# Nanobody replacements against ribosomal protein L22

The target is 60S ribosomal protein L22 from Candidatus Bathyarchaeota: MEITVDASELKDEGKEVIQGLADFMKEKTRAEVTNESNKVKVKGETITVTKKYLRVLVKKYLHKAELKEYYRVISGDEDTLKIKERKIEED

The starting nanobody, numbered sequentially like the target: QVQLVESGGGLVQAGGSLRLSCAASGRTSDLLAMGWFRQAPGKEREFVAAILWNEGITYYADSVKGRFTISRDNAKNTVYLQMNSLKPEDTAVYYCAAYLVYDDPYDDDLLKVYWGQGTQVTVSS

Folding the sequences together gives this model.
């Protein structure tokens, strides 16, 4: 099973932020994790490599990085999660 | 706070079959997966099989592939392990496991595992 977390919209926050996400996910899943072209790929034949668990992990990381007010996690295509910038309120 | 109740263990001759059941009760809305582990005397607990609760995707240890089948009934919060072609090497205490995902602002460990009390399976030659 391979699930991709598309962190392309975090690009302006810096490379270290995306690598920090990859490191956090590796620590928590104990799975194979790579970070290439702002995409964090999590691979393993195990219950930790699931969209349900990875979504909660990404949300936790955004909170720890003080980015949860600016970004959210949505489901992408099959086996993909996306980190999306929140829209600016118009008021 | 999940409770697991296992049943279906017992004594069986080699080549025989048994079906294990495990019913989960309590707070089950965060259930990610259920599965089975086993522990023979003097050995470490080892993985047997798991099933993703919503997706129904299954995982098996190599030693049981083709002989054991895991399944679930989501309405009853129950997982099953059908064990066919049993061997003396399958003798162990079988433990049900439930994996739950929590979102906790104060804890980075968001995956919790709950264990049943175990059911003995003994396969005689």
């Amino acid at each position: 099973m391979e699930i991709t977390v598309d962190a392309s919209e975090l690009k302006d926050e810096g490379k270290e932020v995306i690598q920090g996400l990859a490191d956090f996910m590796k620590e928590k899943t104990r799975a194979e994790v790579t970070n290439e072209s702002n995409k964090v790929k999590v691979k393993g034949e195990t219950i930790t490599v699931t969209k349900k668990y990875l979504r909660v992990l990404v949300k936790k990381y955004l909170h720890k990085a003080e980015l949860k007010e600016y970004y959210r996690v949505i489901s992408g295509d099959e086996d993909t999660l996306k980190i999306k910038e929140r829209k600016i309120e118009e008021d | 706070q999940v409770q697991l109740v296992e049943s279906g263990g017992g004594l069986v001759q080699a080549g025989g079959s048994l079906r294990l059941s495990c019913a989960a009760s309590g707070r089950t809305s965060d259930l990610l997966a259920m599965g089975w582990f086993r522990q023979a005397p003097g050995k470490e607990r080892e993985f047997v099989a798991a099933i993703l609760w919503n997706e129904g995707i299954t995982y098996y240890a190599d030693s049981v592939k083709g002989r054991f089948t895991i399944s679930r009934d989501n309405a009853k919060n129950t997982v099953y392990l059908q064990m066919n072609s049993l061997k003396p090497e399958d003798t162990a205490v079988y433990y049900c496991a439930a994996y739950l995902v929590y979102d906790d602002p104060y804890d980075d460990d968001l995956l919790k595992v709950y264990w049943g009390q175990g059911t003995q399976v003994t396969v005689s030659s």

All structures and effects described here are computed predictions, and none has been checked by experiment.

## D107L

Nanobody Asp107, in CDR3, hydrogen-bonds through its backbone to target Lys60. What happens when leucine takes its place?

The modelled interaction gets stronger, and this mutant becomes the reference. The bond survives, as it needs no particular side chain. Nanobody Pro105 and Tyr106 gain contact with target His63, while Asp104 and Asp108 lose bonds to target Lys60, so the benefit may come from the loop resettling.

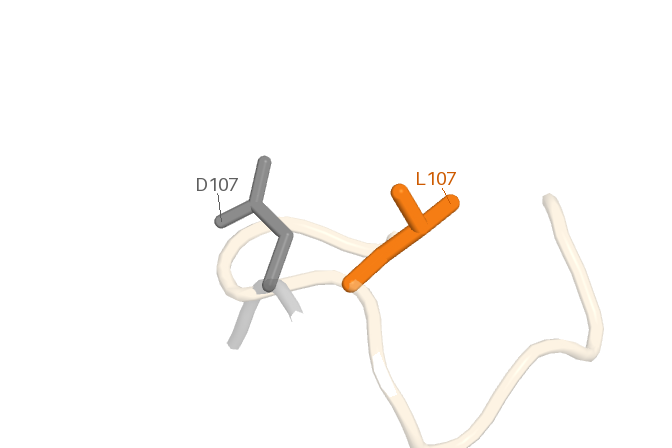
D107L, with no target residue near enough to draw; close-ups show old side chains in gray, new ones in orange and target residues in blue. Only one of the repeated predictions is pictured each time, with dashes for its possible hydrogen bonds; only those that persist from model to model count as bonds in the text.

## L32N

In CDR1, Leu32 rests against target Ile47 and Lys52. Can polar asparagine serve here?

The modelled interaction becomes far weaker. No reliable pose emerges, leaving the cause uncertain, though lost nonpolar contact may matter in this setting.

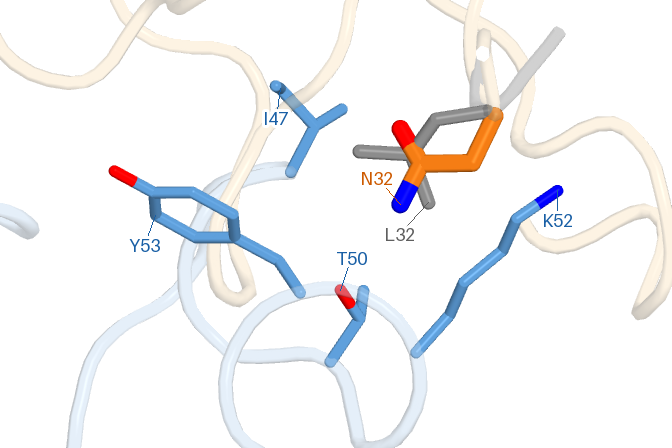
L32N laid onto the reference pose, with target Ile47, Thr50, Lys52 and Tyr53.

## L32A

What about alanine, a smaller nonpolar group, where Leu32 meets target Ile47 and Lys52?

This weakens the modelled interaction. Ala32 only grazes Lys52 and no longer reaches Ile47, suggesting that a methyl group is too short.

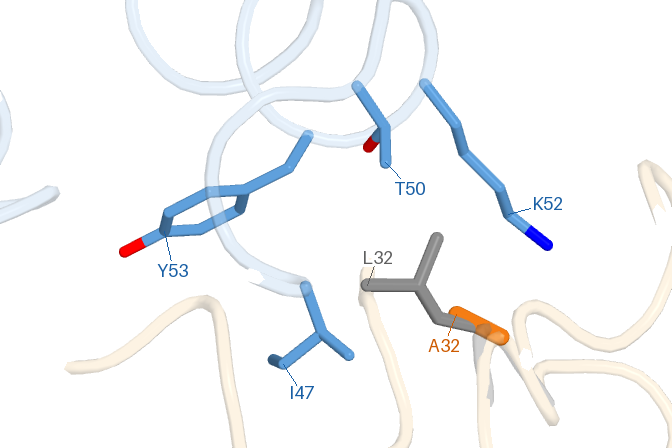
L32A beside target Ile47, Thr50, Lys52 and Tyr53.

## V101P + Y102F

In CDR3, Val101 lies against target helix residues Tyr53 and Val56, while Tyr102 just brushes Val56. How do proline and phenylalanine fare?

The modelled interaction is much weaker, with no dependable pose. Proline restricts the backbone and phenylalanine lacks tyrosine's hydroxyl; either could disturb the loop.

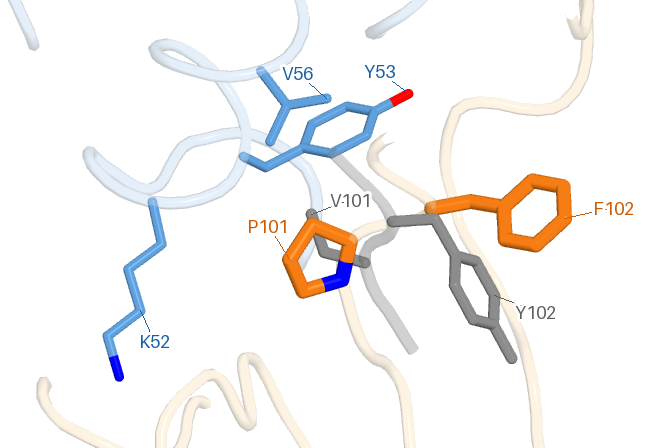
V101P + Y102F with target Lys52, Tyr53 and Val56.

## P105D + L111Y

CDR3's Pro105 touches target His63 and bonds through its backbone to Lys60; Leu111 contacts target Ile47 and Tyr53. What do aspartate and tyrosine bring?

They bring a far weaker modelled interaction. Both positions keep their partners, and Asp105 adds a salt bridge to target Lys68, so the contacts do not explain the loss.

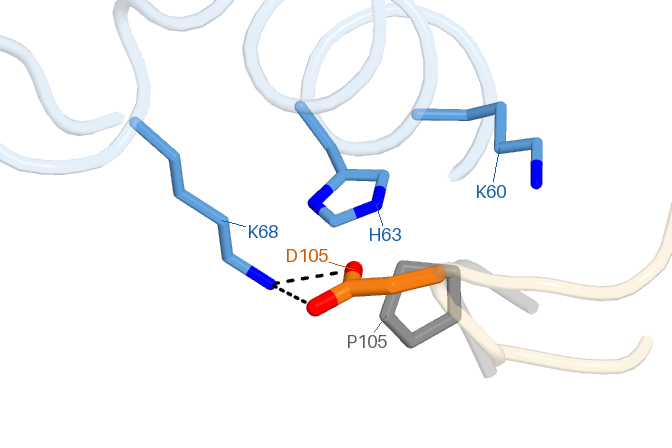
P105D near target Lys60, His63 and Lys68.

## L32W + A50L

Leu32 contacts target Ile47 and Lys52, and CDR2's Ala50 hardly reaches Ile47. What follows from enlarging both?

The modelled interaction weakens sharply, and the mutant cannot be placed reliably. Crowding around Ile47 is plausible, but neither replacement can be singled out.

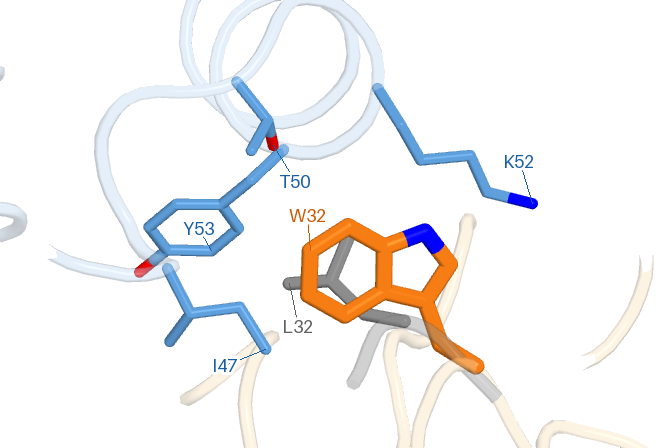
L32W with target Ile47, Thr50, Lys52 and Tyr53.

## P105D + L110D

Pro105 meets target Lys60 and His63, while Leu110, also in CDR3, lies against Val56 and Lys60. How do two aspartates suit this lysine-rich surface?

The modelled interaction gets weaker, despite salt bridges from Asp105 to target Lys68 and from Asp110 to Lys60. Exposed charge pairs may not repay the loss of proline's rigidity or leucine's nonpolar surface.

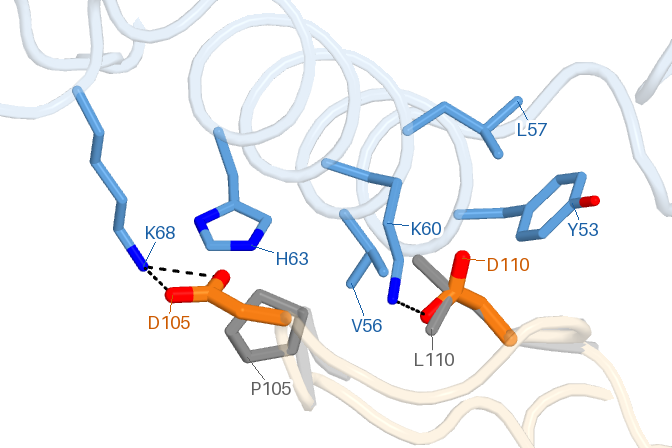
P105D + L110D among target Tyr53, Val56, Leu57, Lys60, His63 and Lys68.

## Y99W + V113T

CDR3's Tyr99 sits against target Ile47, whereas Val113 has no lasting target contact. What do tryptophan and threonine change?

The modelled interaction strengthens, and both replacements enter the reference. Trp99 still meets Ile47, Thr113 makes no steady contact, and nanobody Val101 now touches target Lys52. The broader ring may cover Ile47 better, although an indirect contribution from threonine remains possible.

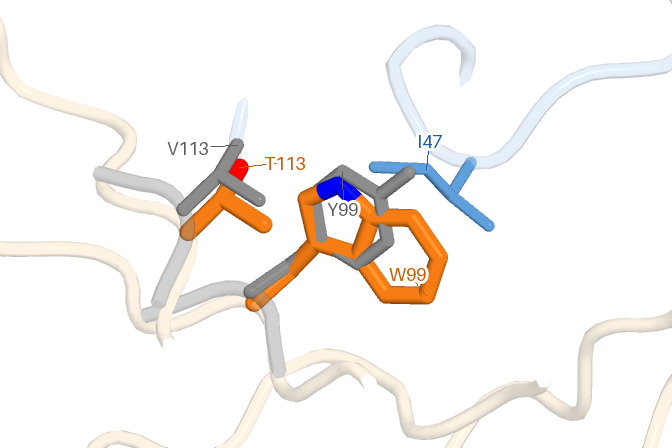
Y99W + V113T with target Ile47.

## L31Q + V101H

The backbone of Leu31, in CDR1, bonds to target Lys52, and Val101 contacts Lys52, Tyr53 and Val56. How do glutamine and histidine compare?

A much weaker modelled interaction results, without a trustworthy pose. Histidine may fit valine's compact site poorly, or glutamine may unsettle CDR1.

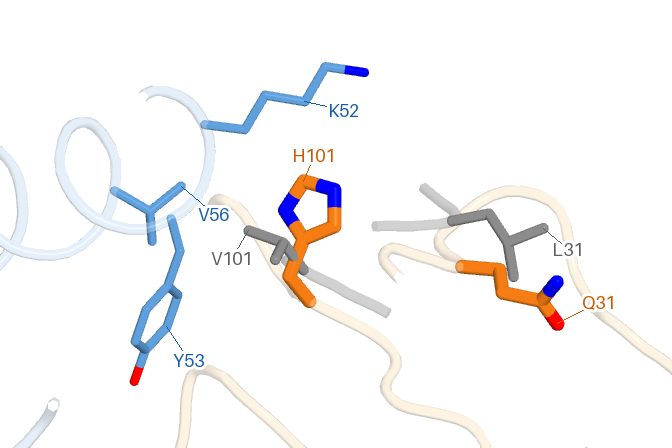
L31Q + V101H near target Lys52, Tyr53 and Val56.

## V101N + Y102R

Val101 touches target Lys52, Tyr53 and Val56, and Tyr102 skims Val56. What if they become asparagine and arginine?

The modelled interaction gets far weaker. Asn101 keeps valine's neighbours and adds a hydrogen bond to the backbone of Lys52, while Arg102 has no stable partner. Burying a polar amide, or losing tyrosine, may cost more than that bond returns.

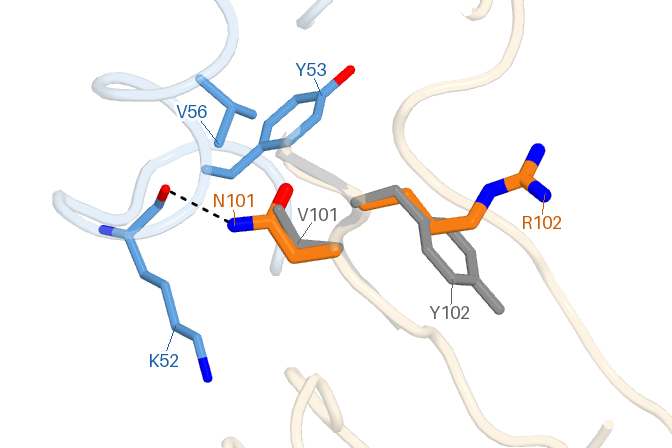
V101N + Y102R with target Lys52, Tyr53 and Val56.

## L111Y

Leu111 contacts target Ile47 and Tyr53. What does tyrosine do here on its own?

It greatly weakens the modelled interaction. Tyr111 also reaches target Thr48, but nanobody Val101 loses target Lys52 and nanobody Leu110 loses target Leu57. The ring may push its neighbours out of place, and could also account for the P105D + L111Y result.

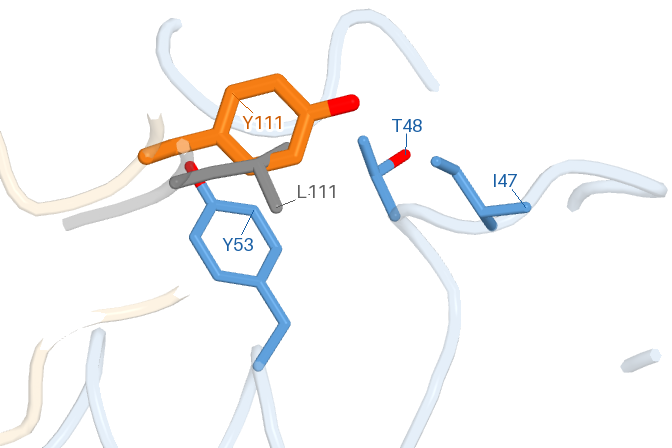
L111Y beside target Ile47, Thr48 and Tyr53.

## L31N + Y102Q

Leu31 offers a backbone bond to target Lys52, and Tyr102 has only a glancing contact with Val56. Can amide side chains stand in for them?

The modelled interaction is far weaker, and no convincing pose is found. Either original side chain might support the shape of its loop.

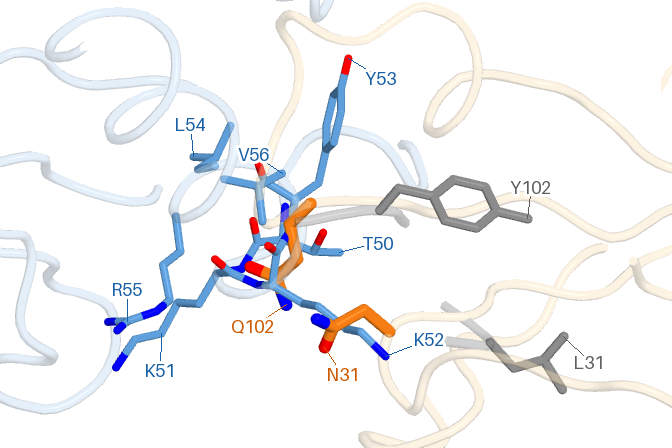
L31N + Y102Q laid onto the reference pose, with target residues Thr50 through Val56.

## L31Y + L32D

Leu31 bonds to target Lys52, while Leu32 now touches Ile47, Thr50 and Lys52. What happens with tyrosine and aspartate?

Again the modelled interaction weakens greatly, with no reliable placement. Aspartate's charge may be costly beside Ile47, though tyrosine's bulk could also be responsible.

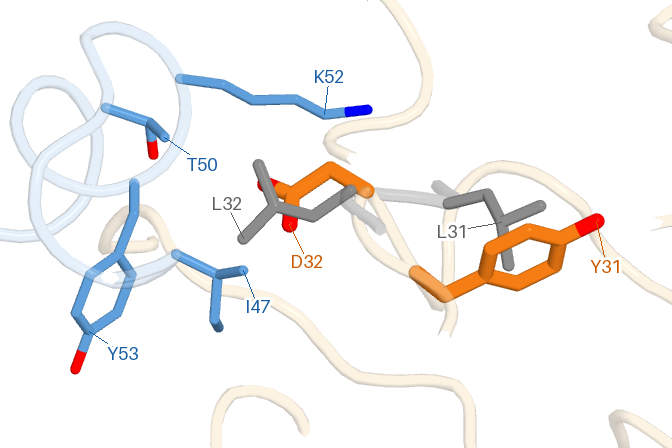
L31Y + L32D laid onto the reference pose, with target Ile47, Thr50, Lys52 and Tyr53.

## L52Y + L110E

CDR2's Leu52 lies against target Ile47 and Thr50, and Leu110 against Val56, Leu57 and Lys60. How do tyrosine and glutamate perform?

The modelled interaction becomes much weaker. Tyr52 bonds to the backbone of target Thr46, and Glu110 forms salt bridges with target Lys28 and Lys60, but nanobody Tyr59 loses Thr46 and Ile47. Displaced packing, or charge against a nonpolar patch, may outweigh the new bonds.

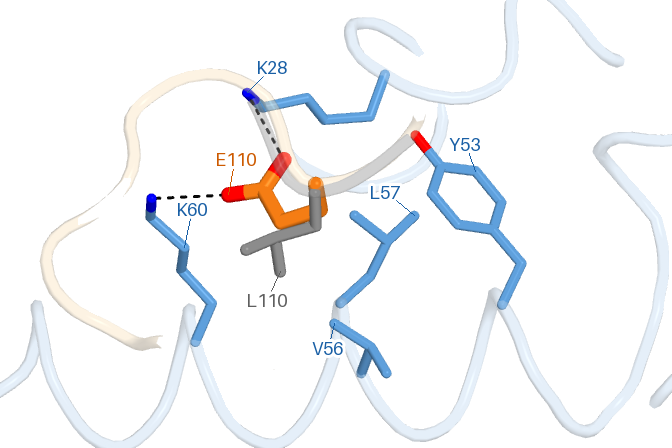
L110E among target Lys28, Tyr53, Val56, Leu57 and Lys60.

## L32N + Y106I

Leu32 contacts target Ile47, Thr50 and Lys52, and CDR3's Tyr106 rests on target His63. What comes of pairing asparagine with isoleucine?

The modelled interaction gets stronger, making this mutant the reference. Asn32 hydrogen-bonds to Thr50 and the backbone of Ile47, while Ile106 only brushes target Lys60. Nanobody Ser29 takes over from Leu31 in bonding to target Lys52, and nanobody Glu55 gains target Met1 and Thr50.

L32N alone greatly weakened the modelled interaction, so its effect seems to depend on context. Ile106, or the inherited Trp99 and Thr113, may allow a pose that satisfies the amide.

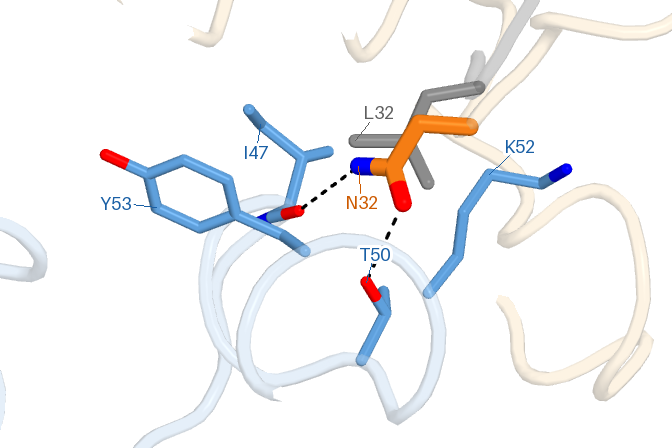
L32N with target Ile47, Thr50, Lys52 and Tyr53.

## Y102N

Tyr102 makes only marginal contact with target Val56. What does asparagine alone do here?

The modelled interaction gets far weaker, and no dependable pose remains. Target contacts cannot explain this; tyrosine may instead brace CDR3. Its loss might therefore also underlie the earlier paired results at this position.

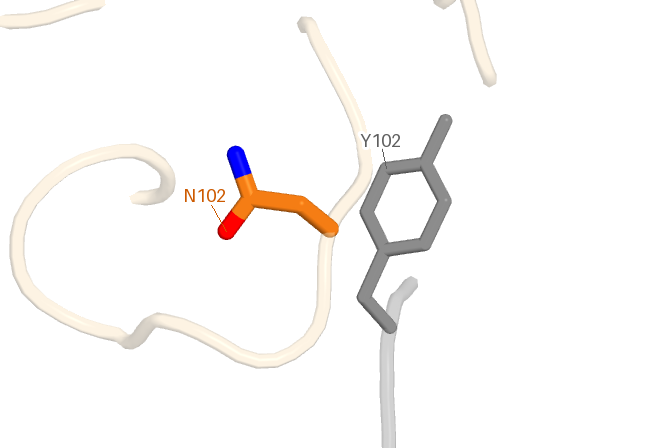
Y102N, with no target residue near enough to draw.

## N32L + D103Y

Asn32 bonds to target Ile47 and Thr50, while CDR3's Asp103 touches Val56 and forms a salt bridge with Lys59. What do leucine and tyrosine offer instead?

The modelled interaction weakens. Leu32 regains its earlier packing, and Tyr103 lies against target Val56, Lys59 and Lys60. The side-chain hydrogen bonds and the salt bridge vanish together, so either loss could matter.

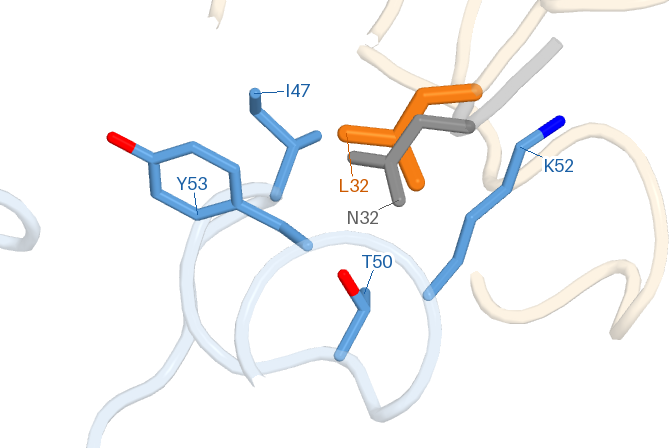
N32L beside target Ile47, Thr50, Lys52 and Tyr53.

## The resulting design

The best design carries L32N + Y99W + Y106I + D107L + V113T. Its modelled interaction is far stronger than the starting nanobody's, and its interface is confidently predicted.

Its sequence is: QVQLVESGGGLVQAGGSLRLSCAASGRTSDLNAMGWFRQAPGKEREFVAAILWNEGITYYADSVKGRFTISRDNAKNTVYLQMNSLKPEDTAVYYCAAWLVYDDPILDDLLKTYWGQGTQVTVSS

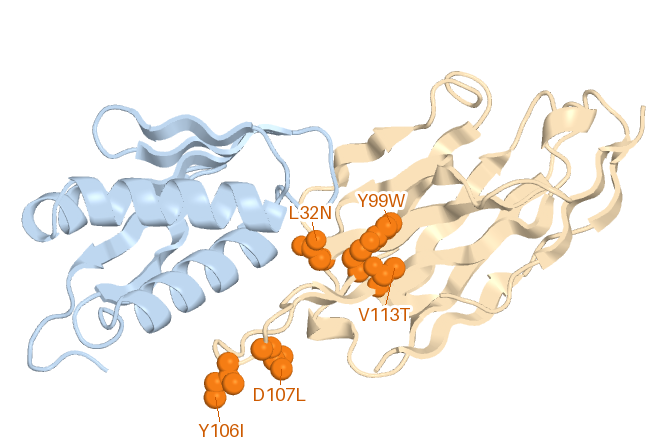
The final complex, with the target pale blue, the nanobody pale orange and side chains that differ from the start as orange spheres.

## What this target wants from a binder

The predictions favor nonpolar cover on two target patches. Loop residue Ile47 is met by nanobody Ala33, Leu52 and Trp99, and helix residues Tyr53 and Val56 by the compact aliphatic group of Val101, Leu110 and Leu111.

Polar contacts frame these patches. Nanobody Asp103 pairs with target Lys59, and the backbones of Ser29, Pro105, Leu107 and Asp108 bond to target lysines, apparently without needing acidic side chains. Position 32 suits asparagine where it can bond to target Ile47 and Thr50, and otherwise leucine.

The predictions also favor keeping Tyr102 despite its slight contact, and avoiding tyrosine at 111. Paired replacements suggest caution about changing Leu31 or Val101, enlarging residues 50 or 52, and placing acids at 105 or 110: every mutant that added salt bridges has a weaker modelled interaction.